Scientist: How does a minibinder grip a site on thioredoxin made mostly of loops, where greasy side chains lie among backbone groups that need hydrogen-bond partners?

The target sequence is: MSDLVIEANSDNFGKIIEQGISLVDFWAPWCGPCKMQVPILEELAAETRDEARILKVNVDEAEDVAMKYGIQAIPTLILFKDGREVRRFVGVQSGESLANAITAQS

The starting binder, 71 residues long, is: MIIVLDVKRHKLKNGKYPFEFLFEDLDNNKKQFPAFILFSPELAKELFENYSDEELKKIGEEKFEKIIKQQ

Predicted complex (target, then binder):
Amino acid sequence: MSDLVIEANSDNFGKIIEQGISLVDFWAPWCGPCKMQVPILEELAAETRDEARILKVNVDEAEDVAMKYGIQAIPTLILFKDGREVRRFVGVQSGESLANAITAQS
Amino acid sequence: MIIVLDVKRHKLKNGKYPFEFLFEDLDNNKKQFPAFILFSPELAKELFENYSDEELKKIGEEKFEKIIKQQ
């Protein structure tokens, strides 16, 4: 199931978010709350596979991406539409809240 | 309005000092959520070594408010 959530990094991040709807989870391996978000995102990715892409970005490995978007807390999730940030969430989010936000951009 | 109920300070093997805060959203049915606030390495070490939990909670509230206000 984790193969539905796309691992993004400095090399592929921009291309993935360029078109369509992308929800990006900024996380770190040492972050307990970030781990709570994982199963929620895996389920969301399955439910929204035709509507949006679900990505995760490790802030320790992609520091340039985290810095570009001013990530100062984790987990932080950013919703993109056609390369533009349209909404930001700080802290663990329910699947329902994220699904509603995705649908609002469709 | 977001307040901080608790703070946990961590020390990682790689020399980082993450700070985990338990926030409460008073405007959203008092929902509680944990999150880490990311400080610069130099500030994180200073906070870890020289600040009380009460001081850290206040710092977390002020920092989080600034984060959401800038976004």

Colleague: All structures and outcomes here are computed, not measured. The binder's third strand and the following loop make backbone hydrogen bonds with target Ile74 and Gln72. Its strands also touch target Trp30 and Pro33, while its second helix meets target Val90. Each round mutates the reference, meaning the best binder so far, and is judged against it.

Scientist: What do p.Phe36Tyr in the third strand and p.Leu38Tyr in that loop do?

Colleague: Predicted affinity decreases sharply, so the starting design stays. Both positions keep their backbone bonds, and binder Tyr36 still touches target Trp30, Cys31 and Pro33, while Tyr38 trades target Ile71 for Trp30. The added bulk or hydroxyls may fit poorly, but the contacts hardly explain so large a drop.

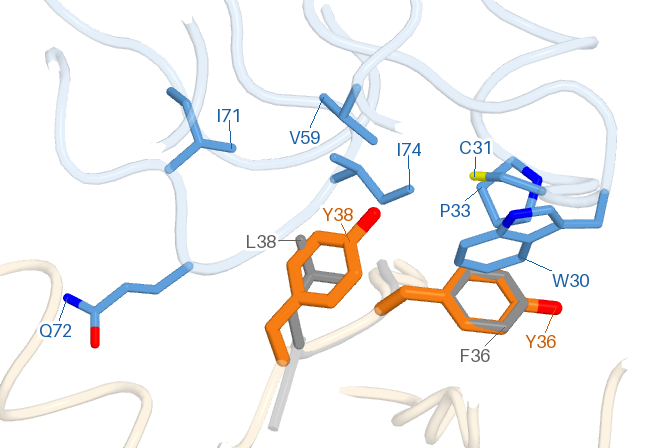
Mutations p.Phe36Tyr and p.Leu38Tyr, with old side chains gray, new ones orange and target residues, including Trp30, Pro33 and Ile74, blue. Dashes in these pictures mark polar contacts in a single prediction; only those that persist from model to model count as bonds in the text.

Scientist: What about p.Pro18Thr in the second strand, with p.Phe36Ala?

Colleague: Predicted binding is much stronger, and both mutations enter the reference. Binder Thr18 touches target Trp30, as proline did. Binder Ala36 gives up target Cys31 and Pro33 but keeps Trp30 and the Ile74 backbone bond. Elsewhere, binder Lys16 reaches target Trp30, Glu20 bonds to target Gly32's backbone, and Pro34 meets target Met36. Removing the phenyl ring may let the sheet settle closer, though threonine also suits a strand better than proline.

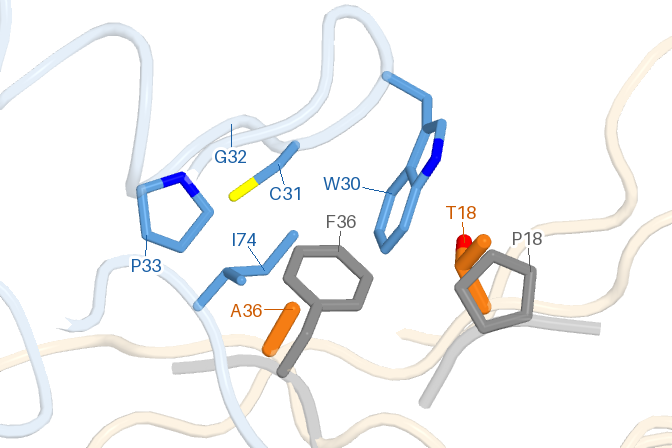
Mutations p.Phe36Ala and p.Pro18Thr beside target Trp30, Cys31 and Pro33.

Scientist: And p.Thr18Leu, with p.Gln71Glu at the binder's tail?

Colleague: Predicted affinity decreases, and neither is kept. Binder Leu18 still meets target Trp30, but binder Lys16 and Ala36 lose that ring, perhaps because the larger neighbour holds it away. Binder Glu71 only grazes target Arg88, which glutamine rested against, despite their opposite charges.

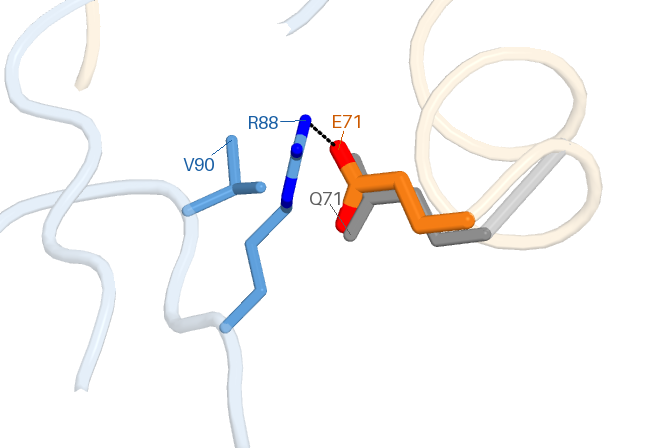
Mutation p.Gln71Glu with target Arg88 and Val90.

Scientist: How does p.Lys16Leu in the second strand fare with p.Leu38Val?

Colleague: The pair gives weaker predicted binding and is dropped. Binder position 16 loses target Trp30 and, being uncharged, its salt bridge to target Asp60. The shorter Val38 holds target Gln72 but no longer reaches Trp30, Ile71 or Ile74. Either set of losses could be responsible.

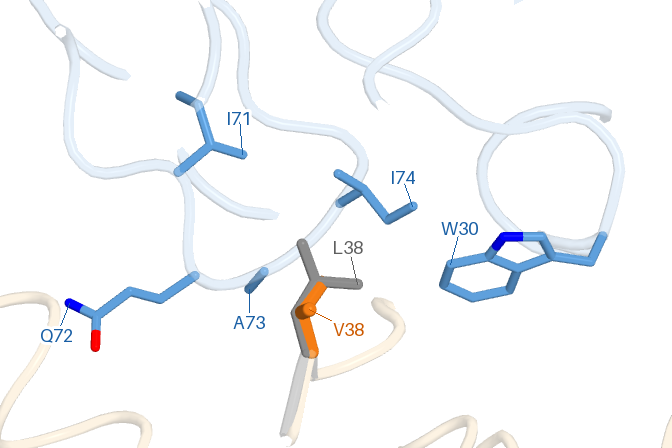
Mutation p.Leu38Val near target Trp30, Ile71, Gln72 and Ile74.

Scientist: What follows from p.Pro34Leu in the third strand and p.Leu38Met?

Colleague: Predicted affinity is about the same, so the reference stands. Binder Leu34 keeps target Pro33, Met36 and a backbone bond to Val92. Binder Met38 retains leucine's partners except target Trp30, suggesting that a flexible hydrophobic chain can substitute. The binder's Lys16 salt bridge and Ala36 contact with target Trp30 disappear without evident net cost.

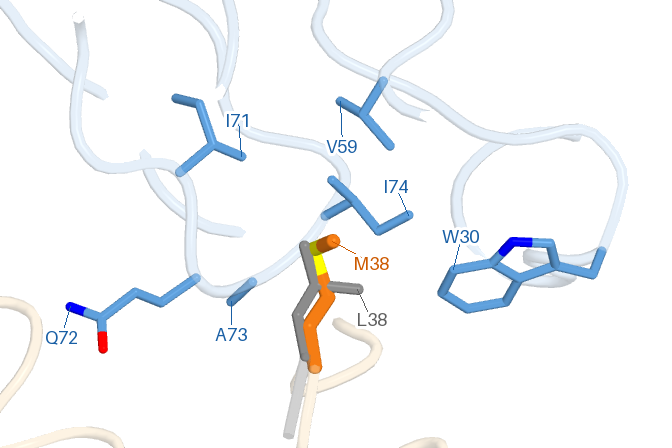
Mutation p.Leu38Met amid target Trp30, Ile71, Gln72 and Ile74.

Scientist: Suppose the third strand takes p.Lys31Arg and p.Pro34Gly?

Colleague: Predicted affinity increases, and both are carried forward. Binder Arg31 hydrogen-bonds to the backbone of target Val92, where lysine had no lasting partner. Binder Gly34 sheds proline's packing against target Pro33, Met36 and Val92 but keeps the backbone bond, and binder Ile67 gains target Val90. Arginine's reach or glycine's flexibility may help, but their contributions cannot be separated.

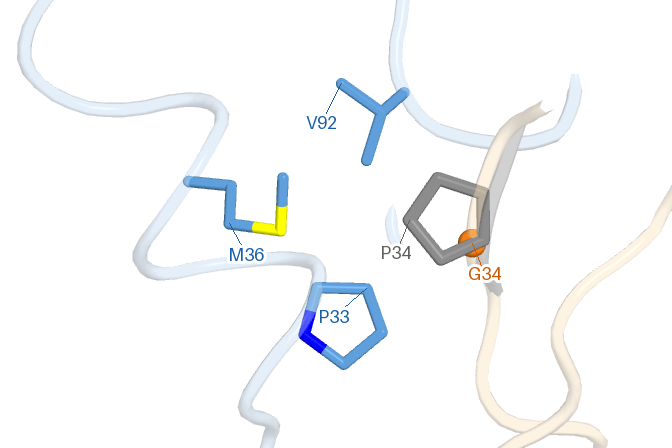
Mutation p.Pro34Gly with target Pro33, Met36 and Val92.

Scientist: What happens with p.Ile68Phe in the second helix and p.Gln71Tyr?

Colleague: Predicted binding is weaker, leaving the reference as it is. Binder Tyr71 adds a hydrogen bond while still lying against target Arg88, but Phe68 loses isoleucine's contact with target Val90. Losing that hydrophobic pairing may outweigh the new bond, although the tyrosine could itself be unfavorable.

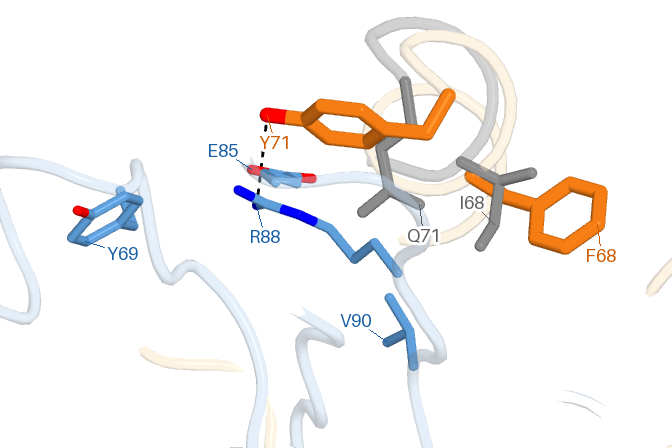
Mutations p.Gln71Tyr and p.Ile68Phe near target Arg88 and Val90.

Scientist: And p.Leu38Trp together with p.Lys63Leu in the second helix?

Colleague: There is a large decrease in predicted affinity, so both are discarded. Binder Trp38 keeps leucine's partners and adds target Val59. However, Leu63 cannot make lysine's hydrogen bond to target Gln72, binder Gln70 loses its own bond there, and binder Lys16 leaves target Trp30. The bulky indole may gain its contact by displacing its neighbours.

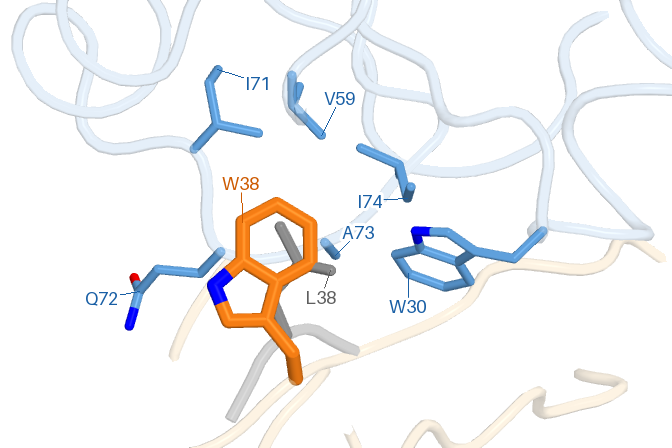
Mutation p.Leu38Trp among target Trp30, Val59, Gln72 and Ile74.

Scientist: How about p.Val4Ala in the first strand and p.Phe64Tyr in the second helix?

Colleague: Predicted binding is essentially unchanged, and neither is adopted. Binder position 4 has no persistent target contact either way. Binder Tyr64 rests on target Val90 like phenylalanine and adds a hydrogen bond to its backbone, which may only repay the cost of taking the hydroxyl out of water.

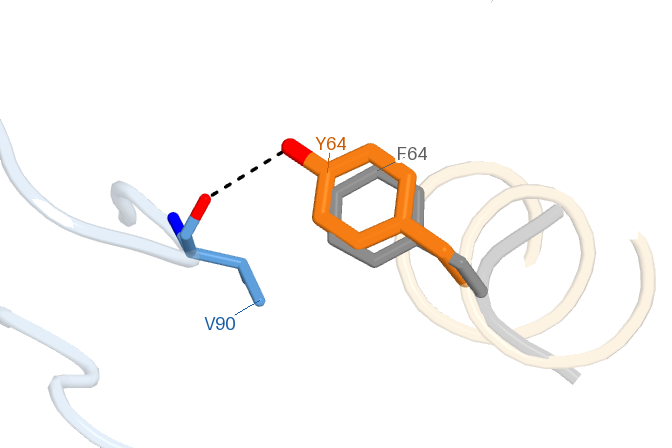
Mutation p.Phe64Tyr beside target Val90.

Scientist: What does a round with p.Ala36His and p.Gln71Tyr give?

Colleague: It gives weaker predicted binding, so the reference holds. Binder His36 regains target Cys31 and Pro33, which the original phenylalanine touched, while binder Glu20 loses its bond to target Gly32. That fits the idea of a ring propping the sheet away. Still, binder Tyr71, again bonded to target Arg88, may share the blame.

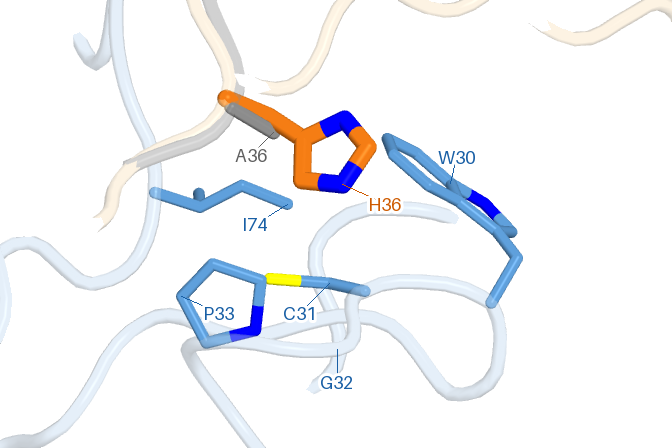
Mutation p.Ala36His with target Trp30, Cys31, Gly32 and Pro33.

Scientist: What about p.Ala36Trp with p.Ile67Gln in the second helix?

Colleague: Predicted affinity decreases steeply, and the pair is rejected. The binder cannot be placed reliably, so its new contacts are unknown. Tryptophan may be too large where alanine sat against target Trp30, and polar glutamine may poorly replace isoleucine against target Gln72 and Val90.

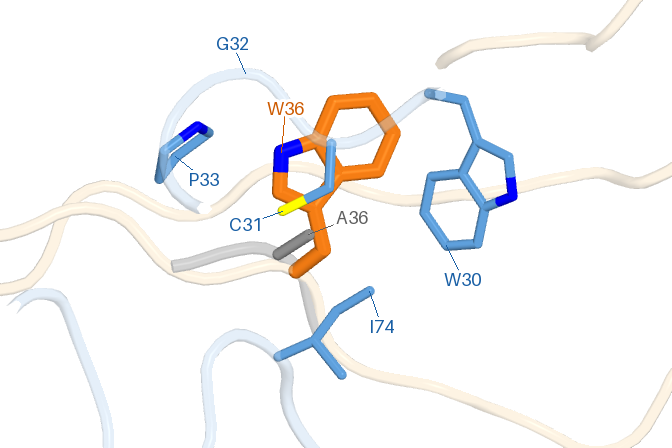
Mutation p.Ala36Trp with target Trp30, Pro33 and Ile74.

Scientist: How do p.Leu12Ile in the first strand and p.Thr18Phe turn out?

Colleague: Binding is predicted to be weaker, and neither stays. Binder Ile12 loses leucine's contact with target Trp30, perhaps because it branches closer to the backbone. Binder Phe18 touches that tryptophan as threonine did, gaining no new partner for its extra bulk.

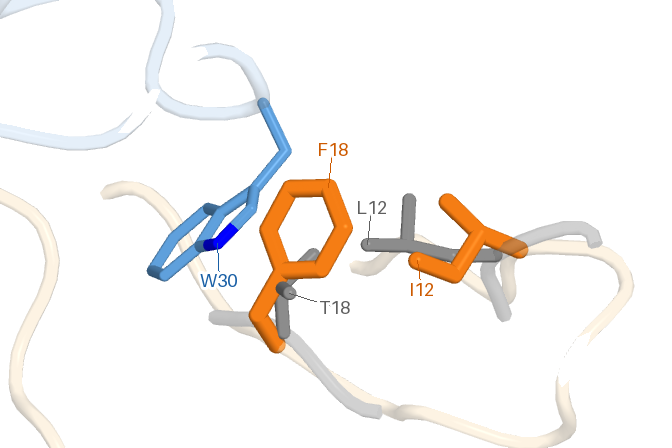
Mutations p.Thr18Phe and p.Leu12Ile around target Trp30.

Scientist: And if p.Phe64Tyr comes with p.Glu24Gln in the second strand?

Colleague: Predicted affinity holds roughly level, and the reference is retained. Neither residue at binder position 24 steadily engages the target. Binder Tyr64 again adds a bond to the backbone of target Val90, so in two different pairings that bond brings no apparent benefit.

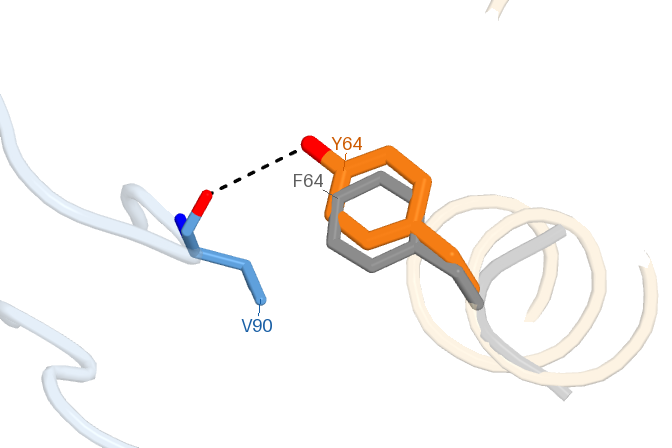
Mutation p.Phe64Tyr next to target Val90.

Scientist: What comes of p.Ala35Tyr in the third strand and p.Gln70Tyr in the second helix?

Colleague: Predicted binding is far weaker, so both are set aside. Binder Ala35 only brushes target Pro33, Ile74, Pro75 and Gly91, whereas tyrosine lies against target Ala73 and Val90. Binder Ile67 gains target Ala73, but Glu20, Arg31 and Phe33 lose contacts with target Pro33, Val92 and Gly91, respectively, suggesting that the ring shifts the sheet. Binder Tyr70 also forfeits glutamine's hydrogen bond to target Gln72.

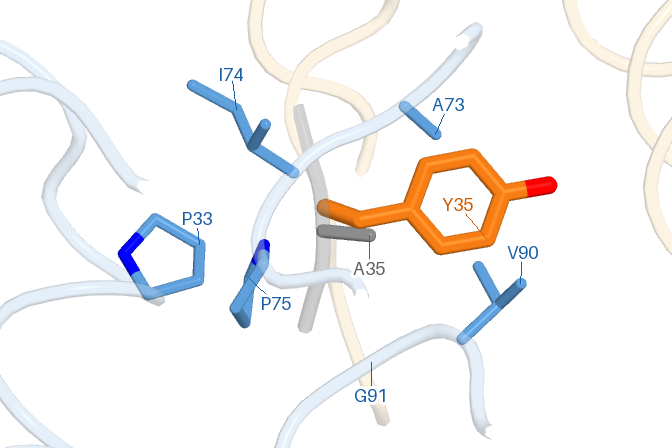
Mutation p.Ala35Tyr amid target Pro33, Ala73, Pro75 and Val90.

Scientist: What is the effect of p.Phe33Val in the third strand and p.Leu38Ala?

Colleague: Predicted affinity decreases greatly, and the reference is unaltered. Binder Val33 still touches target Gly91, but Ala38 keeps only target Trp30, losing Ile71, Ile74 and Gln72, backbone bond included. Binder Ala36 loses target Trp30, and Gln70 its bond to target Gln72. New contacts with target Gln93 and Ala73 evidently do not compensate. A methyl group is probably too short to anchor the loop, though the lost phenyl ring may matter too.

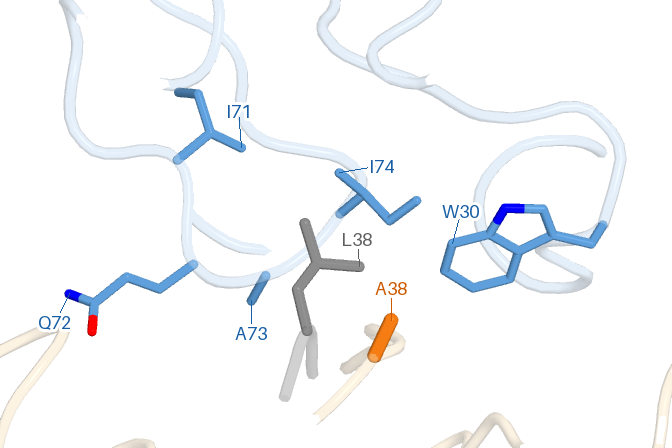
Mutation p.Leu38Ala near target Trp30, Ile71, Gln72 and Ile74.

Scientist: And p.Lys16Arg with p.Gln71Glu?

Colleague: Predicted binding is much the same, so neither is taken up. Binder Arg16 loses target Trp30 but preserves the salt bridge to Asp60, suggesting that either positive side chain can serve. Binder Glu71 lies against target Arg88 as glutamine did, without forming a salt bridge.

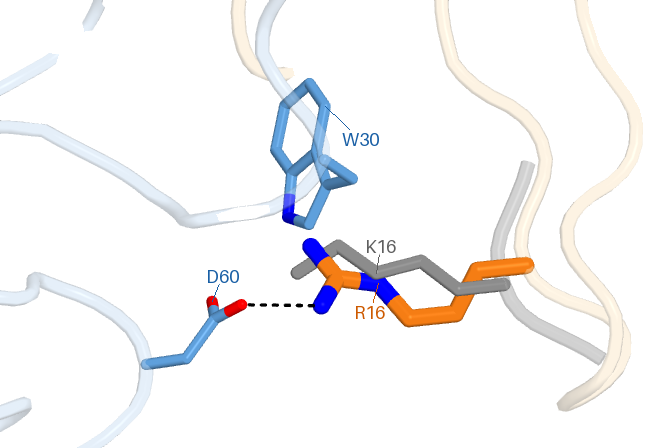
Mutation p.Lys16Arg with target Trp30 and Asp60.

Scientist: Which design is best overall?

Colleague: The one carrying p.Pro18Thr, p.Lys31Arg, p.Pro34Gly and p.Phe36Ala. Its interface is confidently modelled, and its predicted binding is far stronger than the starting design's.

Its sequence is: MIIVLDVKRHKLKNGKYTFEFLFEDLDNNKRQFGAAILFSPELAKELFENYSDEELKKIGEEKFEKIIKQQ

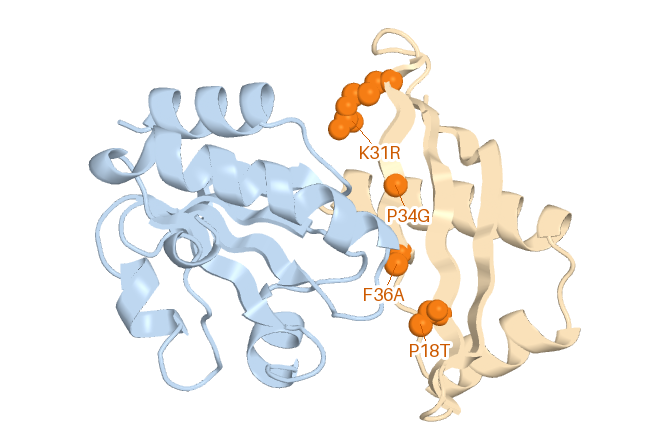
The whole final complex, with the target pale blue, the binder pale orange and side chains that differ from the start as orange spheres.

Scientist: So what does this target want from a binder?

Colleague: The predictions favor backbone hydrogen bonds from binder positions 34, 36 and 38 to target Val92, Ile74 and Gln72, respectively. Because the mutations come in pairs, individual side-chain preferences are inferences. Binder positions 35 and 36 appear to need small residues such as alanine, and position 38 a medium hydrophobic one, leucine or perhaps methionine. Binder Gly34 is favored together with Arg31, which reaches the target's backbone.

Around target Trp30, the favored binder residues are Leu12, a compact Thr18 and a positive residue at 16 that can reach target Asp60. On the binder's helix, hydrophobic Phe64, Ile67 and Ile68 cover target Val90, while polar Lys63 and Gln70 bond to target Gln72.

The predictions argue against rings at binder positions 35, 36 and 38, shortening Leu38, enlarging Thr18, and assuming that an extra hydrogen bond will help. They favor side chains that fill the available space while letting the two backbones meet.